Designing a minibinder against a Flavobacteriaceae response regulator

The target is a response regulator from Flavobacteriaceae, possibly just one domain of the full protein.

Target sequence: MEVLIFENEFVFLETAFNYVNDLFFNKAINFSVYTKSQDFKSFEKVNKYDAVIVDISLSVKSDLDGFGILKKLQSINYSSEKIIVMTGNHKIEESLNEKGLSNGYDILTKPIEIIALKEFLLKRKKIN

Starting design: SKLSKKELKKEVKKLEKLKDEIEDLIEKLKDKVDEDIKNNLESYPIKIDKIKKKIKNGDLDSIEVIFYLFQMKNWAKRLKEILKEVQ

Predicted structure:
């Protein structure tokens, strides 16, 4: 299972992601992590990923923020059901609506809850 | 495997201690961070209380309980690091 992650502070989340992978996925998930949108040079090949996790608050040095990445994925017809939005903002749905991104994304709020992460990743495994 | 009533009470006590530590850290941080971070910090006790309910209701196996407590320790560790950065 291939999972693409846009997150600038993944070092603080890595333990949760690795533990979920180890306990519930038999270490079969490959995580590809990028802190800046321009470091991922393969958007034309994004369909190889079974899930994309987008943190709304990317590095200020990123060409696209999380909203920009969501718009990019939409523009290339990447399935919204394979997208997980990660945020510390409890009112993210209002912000998504204001930007024309109201696609009913699964939202993983920070601090990350391990069971929620497991359930969202398992859902994407079942889609694929 | 499911935890016994005695084991559940023991794990809930560990969770309460971690919750108290996290709340103390949040109190120290709340006036030193912006409003978005402050609002996120207020979600921590809510999430801990949801985990406590799952443990008390027997909805989690023993591995899941251990992992949640480990995750809460990492939350406390991260909050301590933020506190050092803003002091």

The starting design is a helical minibinder of 87 residues, and the model cannot say with confidence how it sits on the target. All structures and binding effects here are computed, not measured. Each step mutates the working design, meaning the best binder so far. Residues belong to the binder unless marked as the target's.

1. K47R, in helix 2: probably a worse binder. Arginine keeps the positive charge but spreads it over a larger, flat group. Neither version docks convincingly, so contacts offer no explanation. K47 stays.

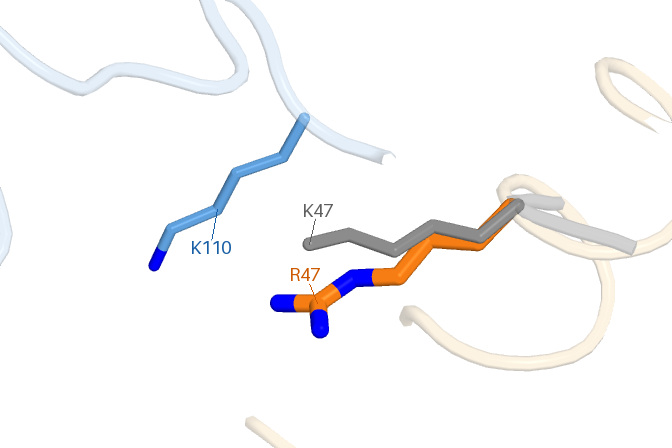
K47R near target K110, with the old binder laid onto the new pose; in close-ups the old side chain is gray, the new one orange and target residues blue. These views use one predicted model apiece and draw its polar contacts as dashes; the discussion ignores those that don't recur across predictions.

2. The model suggests that R78Q, in helix 3, leaves affinity lower than before. Glutamine is shorter and uncharged, but without a reliable pose we cannot tie the loss to either property. We keep R78.

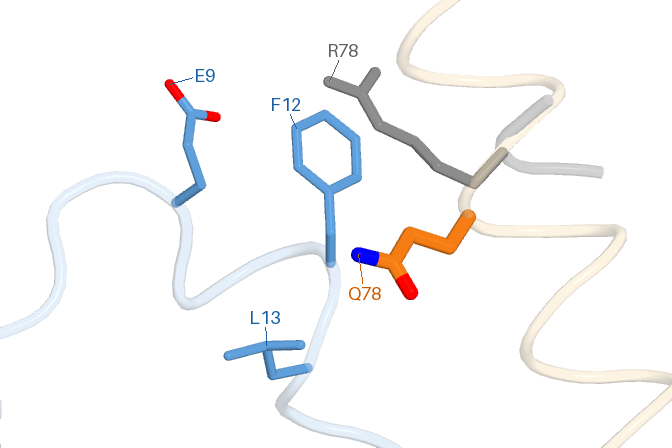
R78Q with target E9, F12 and L13.

3. If the binder takes on K47L, its engagement with the target will likely be preserved. A hydrophobic branch replaces the charge, yet the placement remains uncertain, so we learn little about the position. The mutation is not adopted.

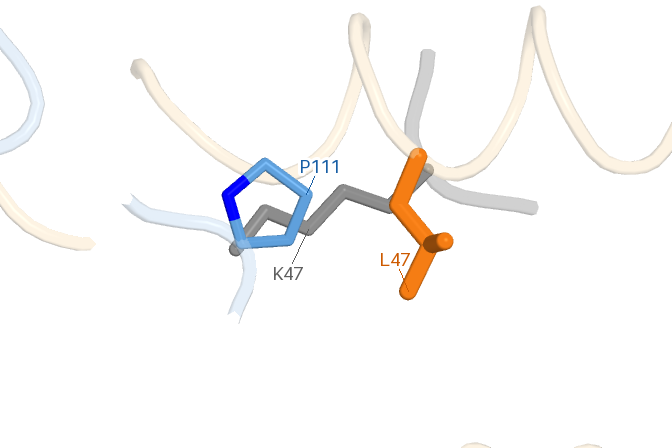
K47L near target P111, with the old binder laid onto the new pose.

4. What F67A is predicted to do to binding is improve it greatly. A confident pose appears, with helices 2 and 3 against the target and A67, in helix 3, just brushing target Y19 and I114. Alanine contributes little itself, so the likely reason is that the phenylalanine ring kept the surfaces from meeting. This becomes the working design.

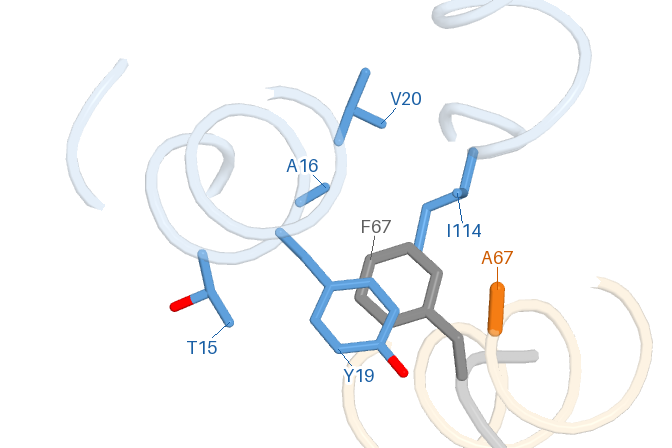
F67A with target T15, A16, Y19, V20 and I114.

5. Given N40S, I63E and F70V, predicted binding drops. S40, in helix 2, grazes target G88, K110 and P111 as the asparagine did. In helix 3, E63 keeps target L23 but loses F24, while V70 keeps target T15 and Y19 but loses I114. Elsewhere, R78 gains a salt bridge to target E9, E81 packs against target F12, and W75 leaves target E113. Thinner hydrophobic packing may be the cost, though this step cannot apportion it. All three are discarded.

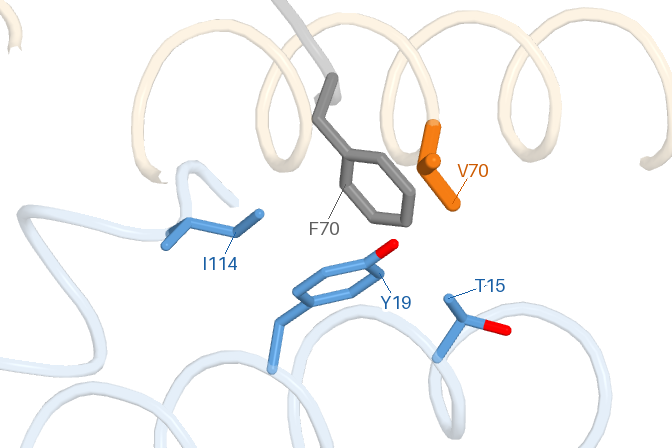
F70V with target T15, Y19 and I114.

6. I63E alone: probably a worse binder. Isoleucine rests against target L23 and F24, whereas glutamate finds no stable partner. In this background, a charge seems a poor substitute for that hydrophobic contact. I63 is retained.

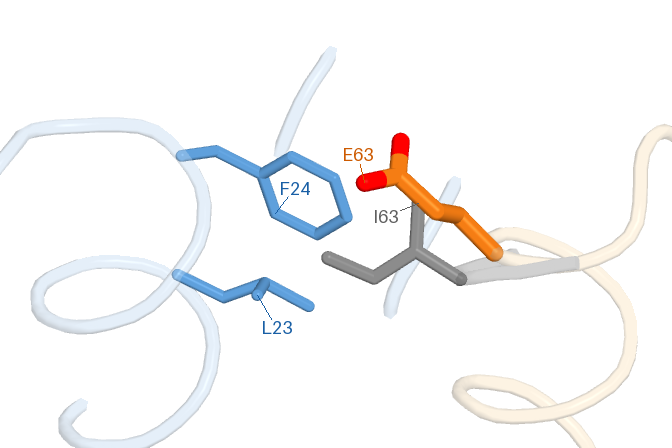
I63E with target L23 and F24.

7. The model suggests that N40G, Q71V and R78I leave affinity far lower than before. The pose becomes unreliable. N40 made only glancing contacts, and R78 lay against target F12. Q71, in helix 3, packed against target E113 and I114 and hydrogen-bonded to the I114 backbone, which a valine side chain cannot do. That is one plausible cause, and glycine may also loosen helix 2. None is kept.

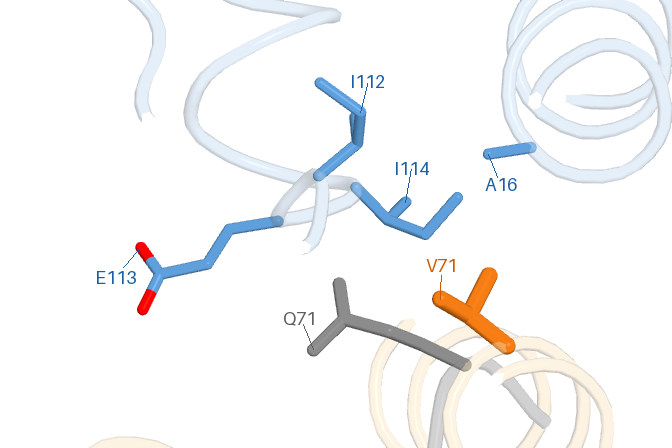
Q71V with target A16, I112, E113 and I114.

8. If the binder takes on K47L, A67L and F70Y, its engagement will likely be severely impaired. Confident docking is lost. In the working design, K47 hydrogen-bonds to target T109 and the backbone of T109 and P111, packs along P111 and E113, and forms a salt bridge with E113. Leucine can make none of those polar bonds. L67 also restores bulk where removing it helped, and Y70 adds a hydroxyl to a ring that lay against target T15, Y19 and I114. Any of these could contribute, and all are dropped.

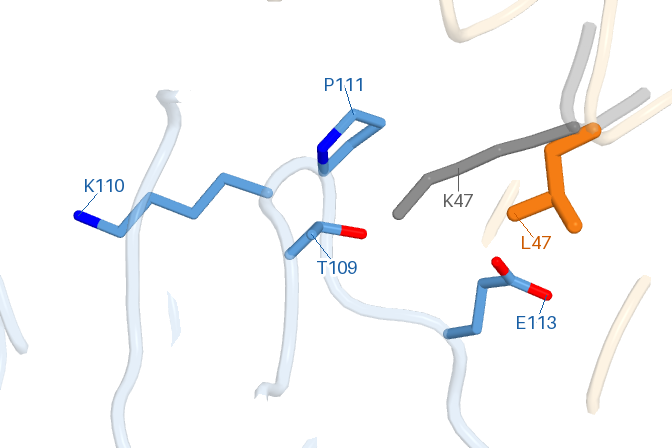
K47L with target T109, K110, P111 and E113, the variant laid onto the earlier design's pose.

9. What R78H and E81H are predicted to do to binding is essentially nothing. In helix 3, H78 keeps the arginine's contact with target F12 and adds a hydrogen bond to target E9. H81 packs against F12, which glutamate only skimmed, and W75 gains target I112. Additional contacts evidently need not improve a prediction. The working design stands.

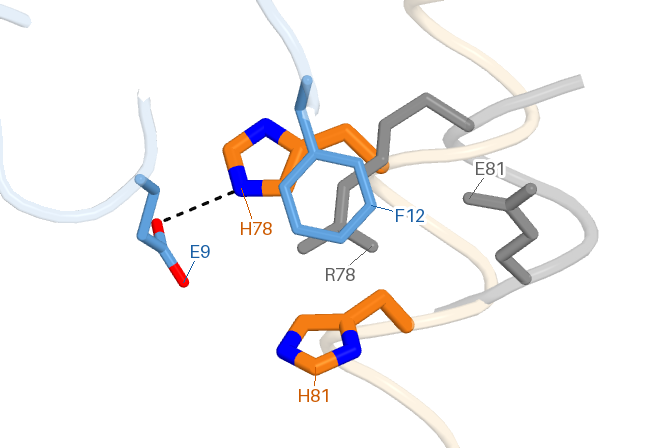
R78H and E81H with target E9 and F12.

10. Given S43Y and Q71Y, predicted binding drops sharply. No dependable pose remains. S43, in helix 2, sat lightly against target K110 and P111, and Q71 reached the target's I114 backbone. Large rings may crowd these sites, and replacing Q71 again removes its hydrogen bond, although neither mutation is tested alone. Both are set aside.

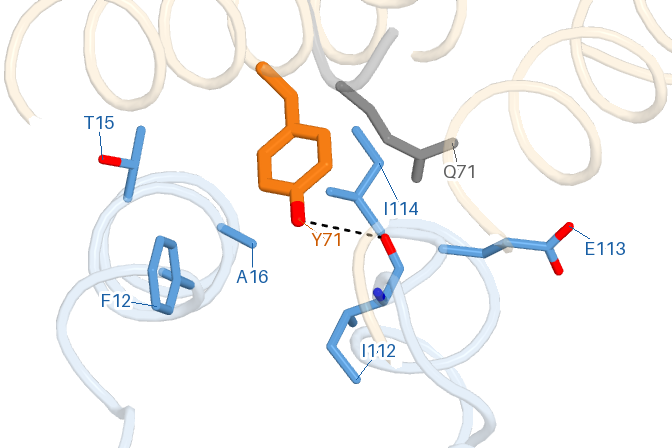
Q71Y with target F12, T15, A16, I112, E113 and I114.

11. S1Q: probably a neutral change. Neither residue at this terminal loop position has a lasting contact with the target. We keep serine.

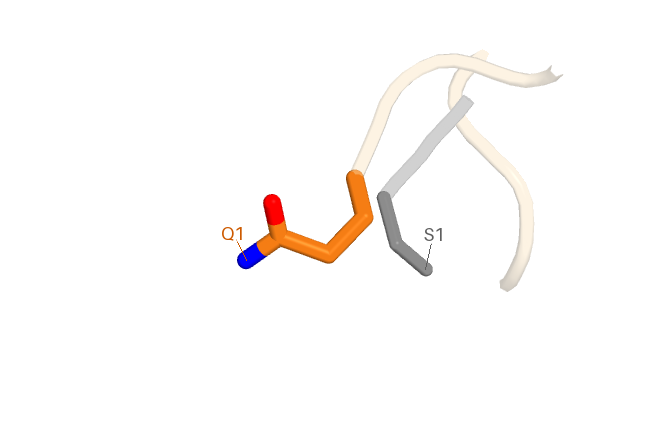
S1Q, with no target residue close enough to draw.

12. The model suggests that F70V, R78H and E81H leave affinity higher than before. V70 gives up target T15 but holds Y19 and I114. The histidines and W75 make the contacts seen in step 9, while E64 loses its packing against target I115 and its salt bridge to K118. Since the histidines alone were neutral, F70V makes the difference in their company, perhaps by letting helix 3 settle more comfortably. Step 5 warns that it need not help in every combination. All three carry forward.

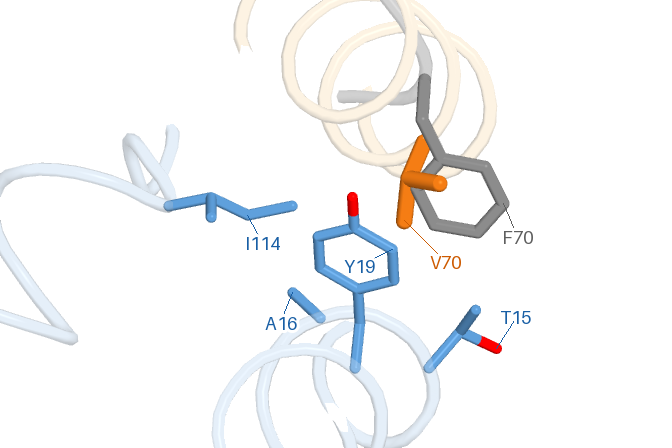
F70V with target T15, A16, Y19 and I114.

13. If the binder takes on E64L, its engagement will likely be enhanced. This helix 3 glutamate no longer has a steady partner, and leucine packs against target I115, a natural hydrophobic pairing that may explain the gain. Meanwhile N74 hydrogen-bonds to target T15 and H78 packs against target E9, though K47 loses its salt bridge and V70 loses target I114. L64 joins the working design.

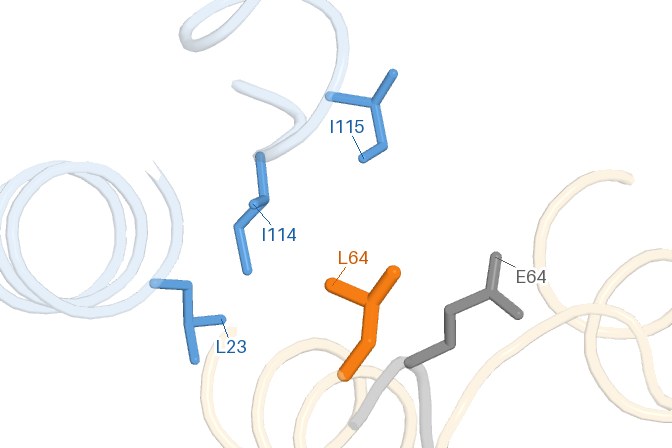
E64L with target L23, I114 and I115, the old binder laid onto the new pose.

14. What W75F and H81D are predicted to do to binding is reduce it greatly. The model can no longer place the binder reliably. W75, in helix 3, lay against target P111 and hydrogen-bonded to the target's I112 backbone; phenylalanine lacks the ring NH for that bond. Aspartate replaces a ring that covered target F12 with a short, charged group. Either loss could matter, and both mutations are discarded.

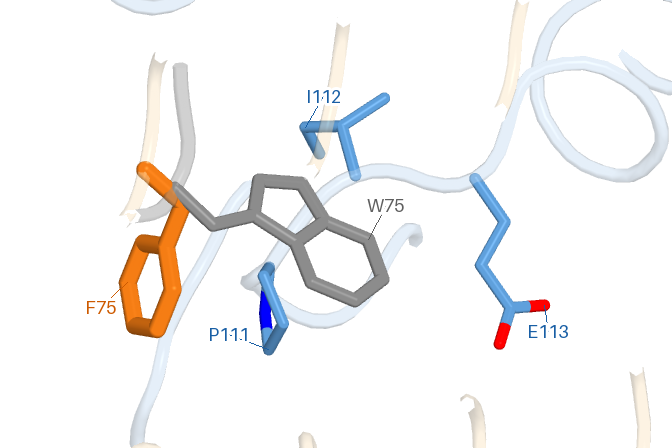
W75F with target P111, I112 and E113, the variant laid onto the earlier design's pose.

15. Given I63E and N74S, predicted binding rises. Position 63 switches from target L23 to F24. In helix 3, S74 trades the hydrogen bond to target T15 for light contact with F12, T15 and A16. K47 and K50 now both form salt bridges with target E113, and I66 meets target Y19 as A67 leaves it. I63E alone was unfavorable in step 6, so its effect may depend on the background, or the smaller serine may outweigh its cost. Both carry forward.

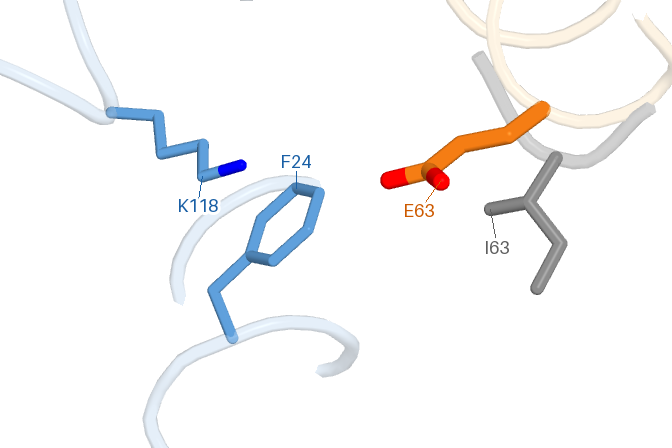
I63E with target F24 and K118, the old binder laid onto the new pose.

16. K14E: probably a neutral change. The charge reverses in helix 1, but neither side chain steadily engages the target. K14 stays.

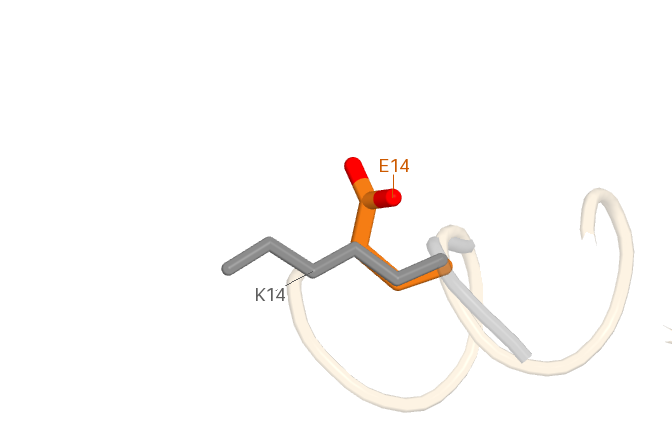
K14E, with no target residue near enough to show.

17. The model suggests that D49N leaves affinity where it was. Although it lies in helix 2, this position has no persistent target contact with or without its charge. We keep D49.

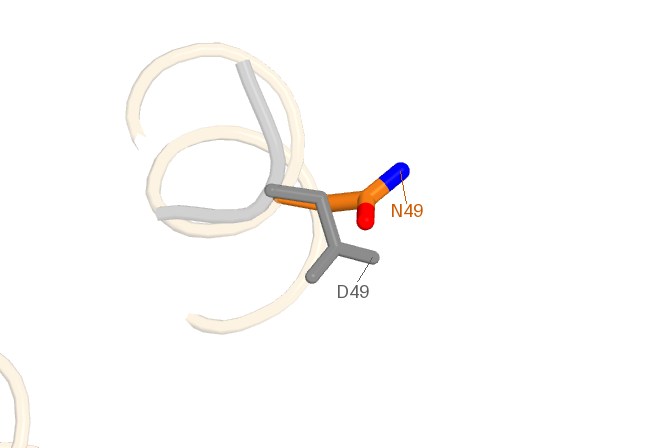
D49N, with no target residue within drawing range.

The best design overall comes from step 15 and carries I63E, E64L, F67A, F70V, N74S, R78H and E81H, all in helix 3. It has a confident modelled interface and is predicted to bind far better than the start.

Final design: SKLSKKELKKEVKKLEKLKDEIEDLIEKLKDKVDEDIKNNLESYPIKIDKIKKKIKNGDLDSELVIAYLVQMKSWAKHLKHILKEVQ

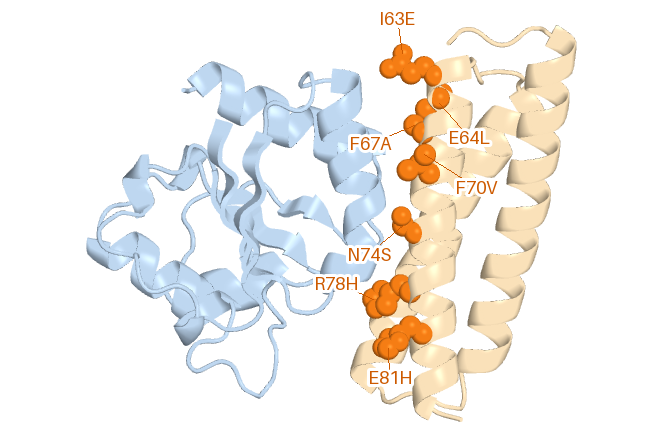
The final complex, with the target pale blue, the binder pale orange and side chains that differ from the start as orange spheres.

What does this target want? The predictions favor polar anchors along its stretch from T109 to I114: lysine at 47 for target T109, the P111 backbone and E113, another lysine at 50 for E113, and glutamine at 71 and tryptophan at 75 for backbone hydrogen bonds. N40 and Y44 add packing against target G88 and P111. The importance of the anchors is inferred, since in docked designs they were replaced only alongside other mutations.

Facing target Y19 and I114, the predictions favor compact hydrophobic side chains: above all alanine at 67, with isoleucine at 66 and valine at 70. K77 and the histidines at 78 and 81 cover target F12, with H78 also bonding to E9. Leucine at 64 helped when introduced, though its contact with target I115 is not a firm part of the final interface. Glutamate at 63, against target F24, is supported only together with serine at 74.

The predictions argue against bulk at 67 and, less directly, against large rings at 43 and 71 or removing the side chains that bond to the target's backbone. They offer little reason to mutate positions away from the interface.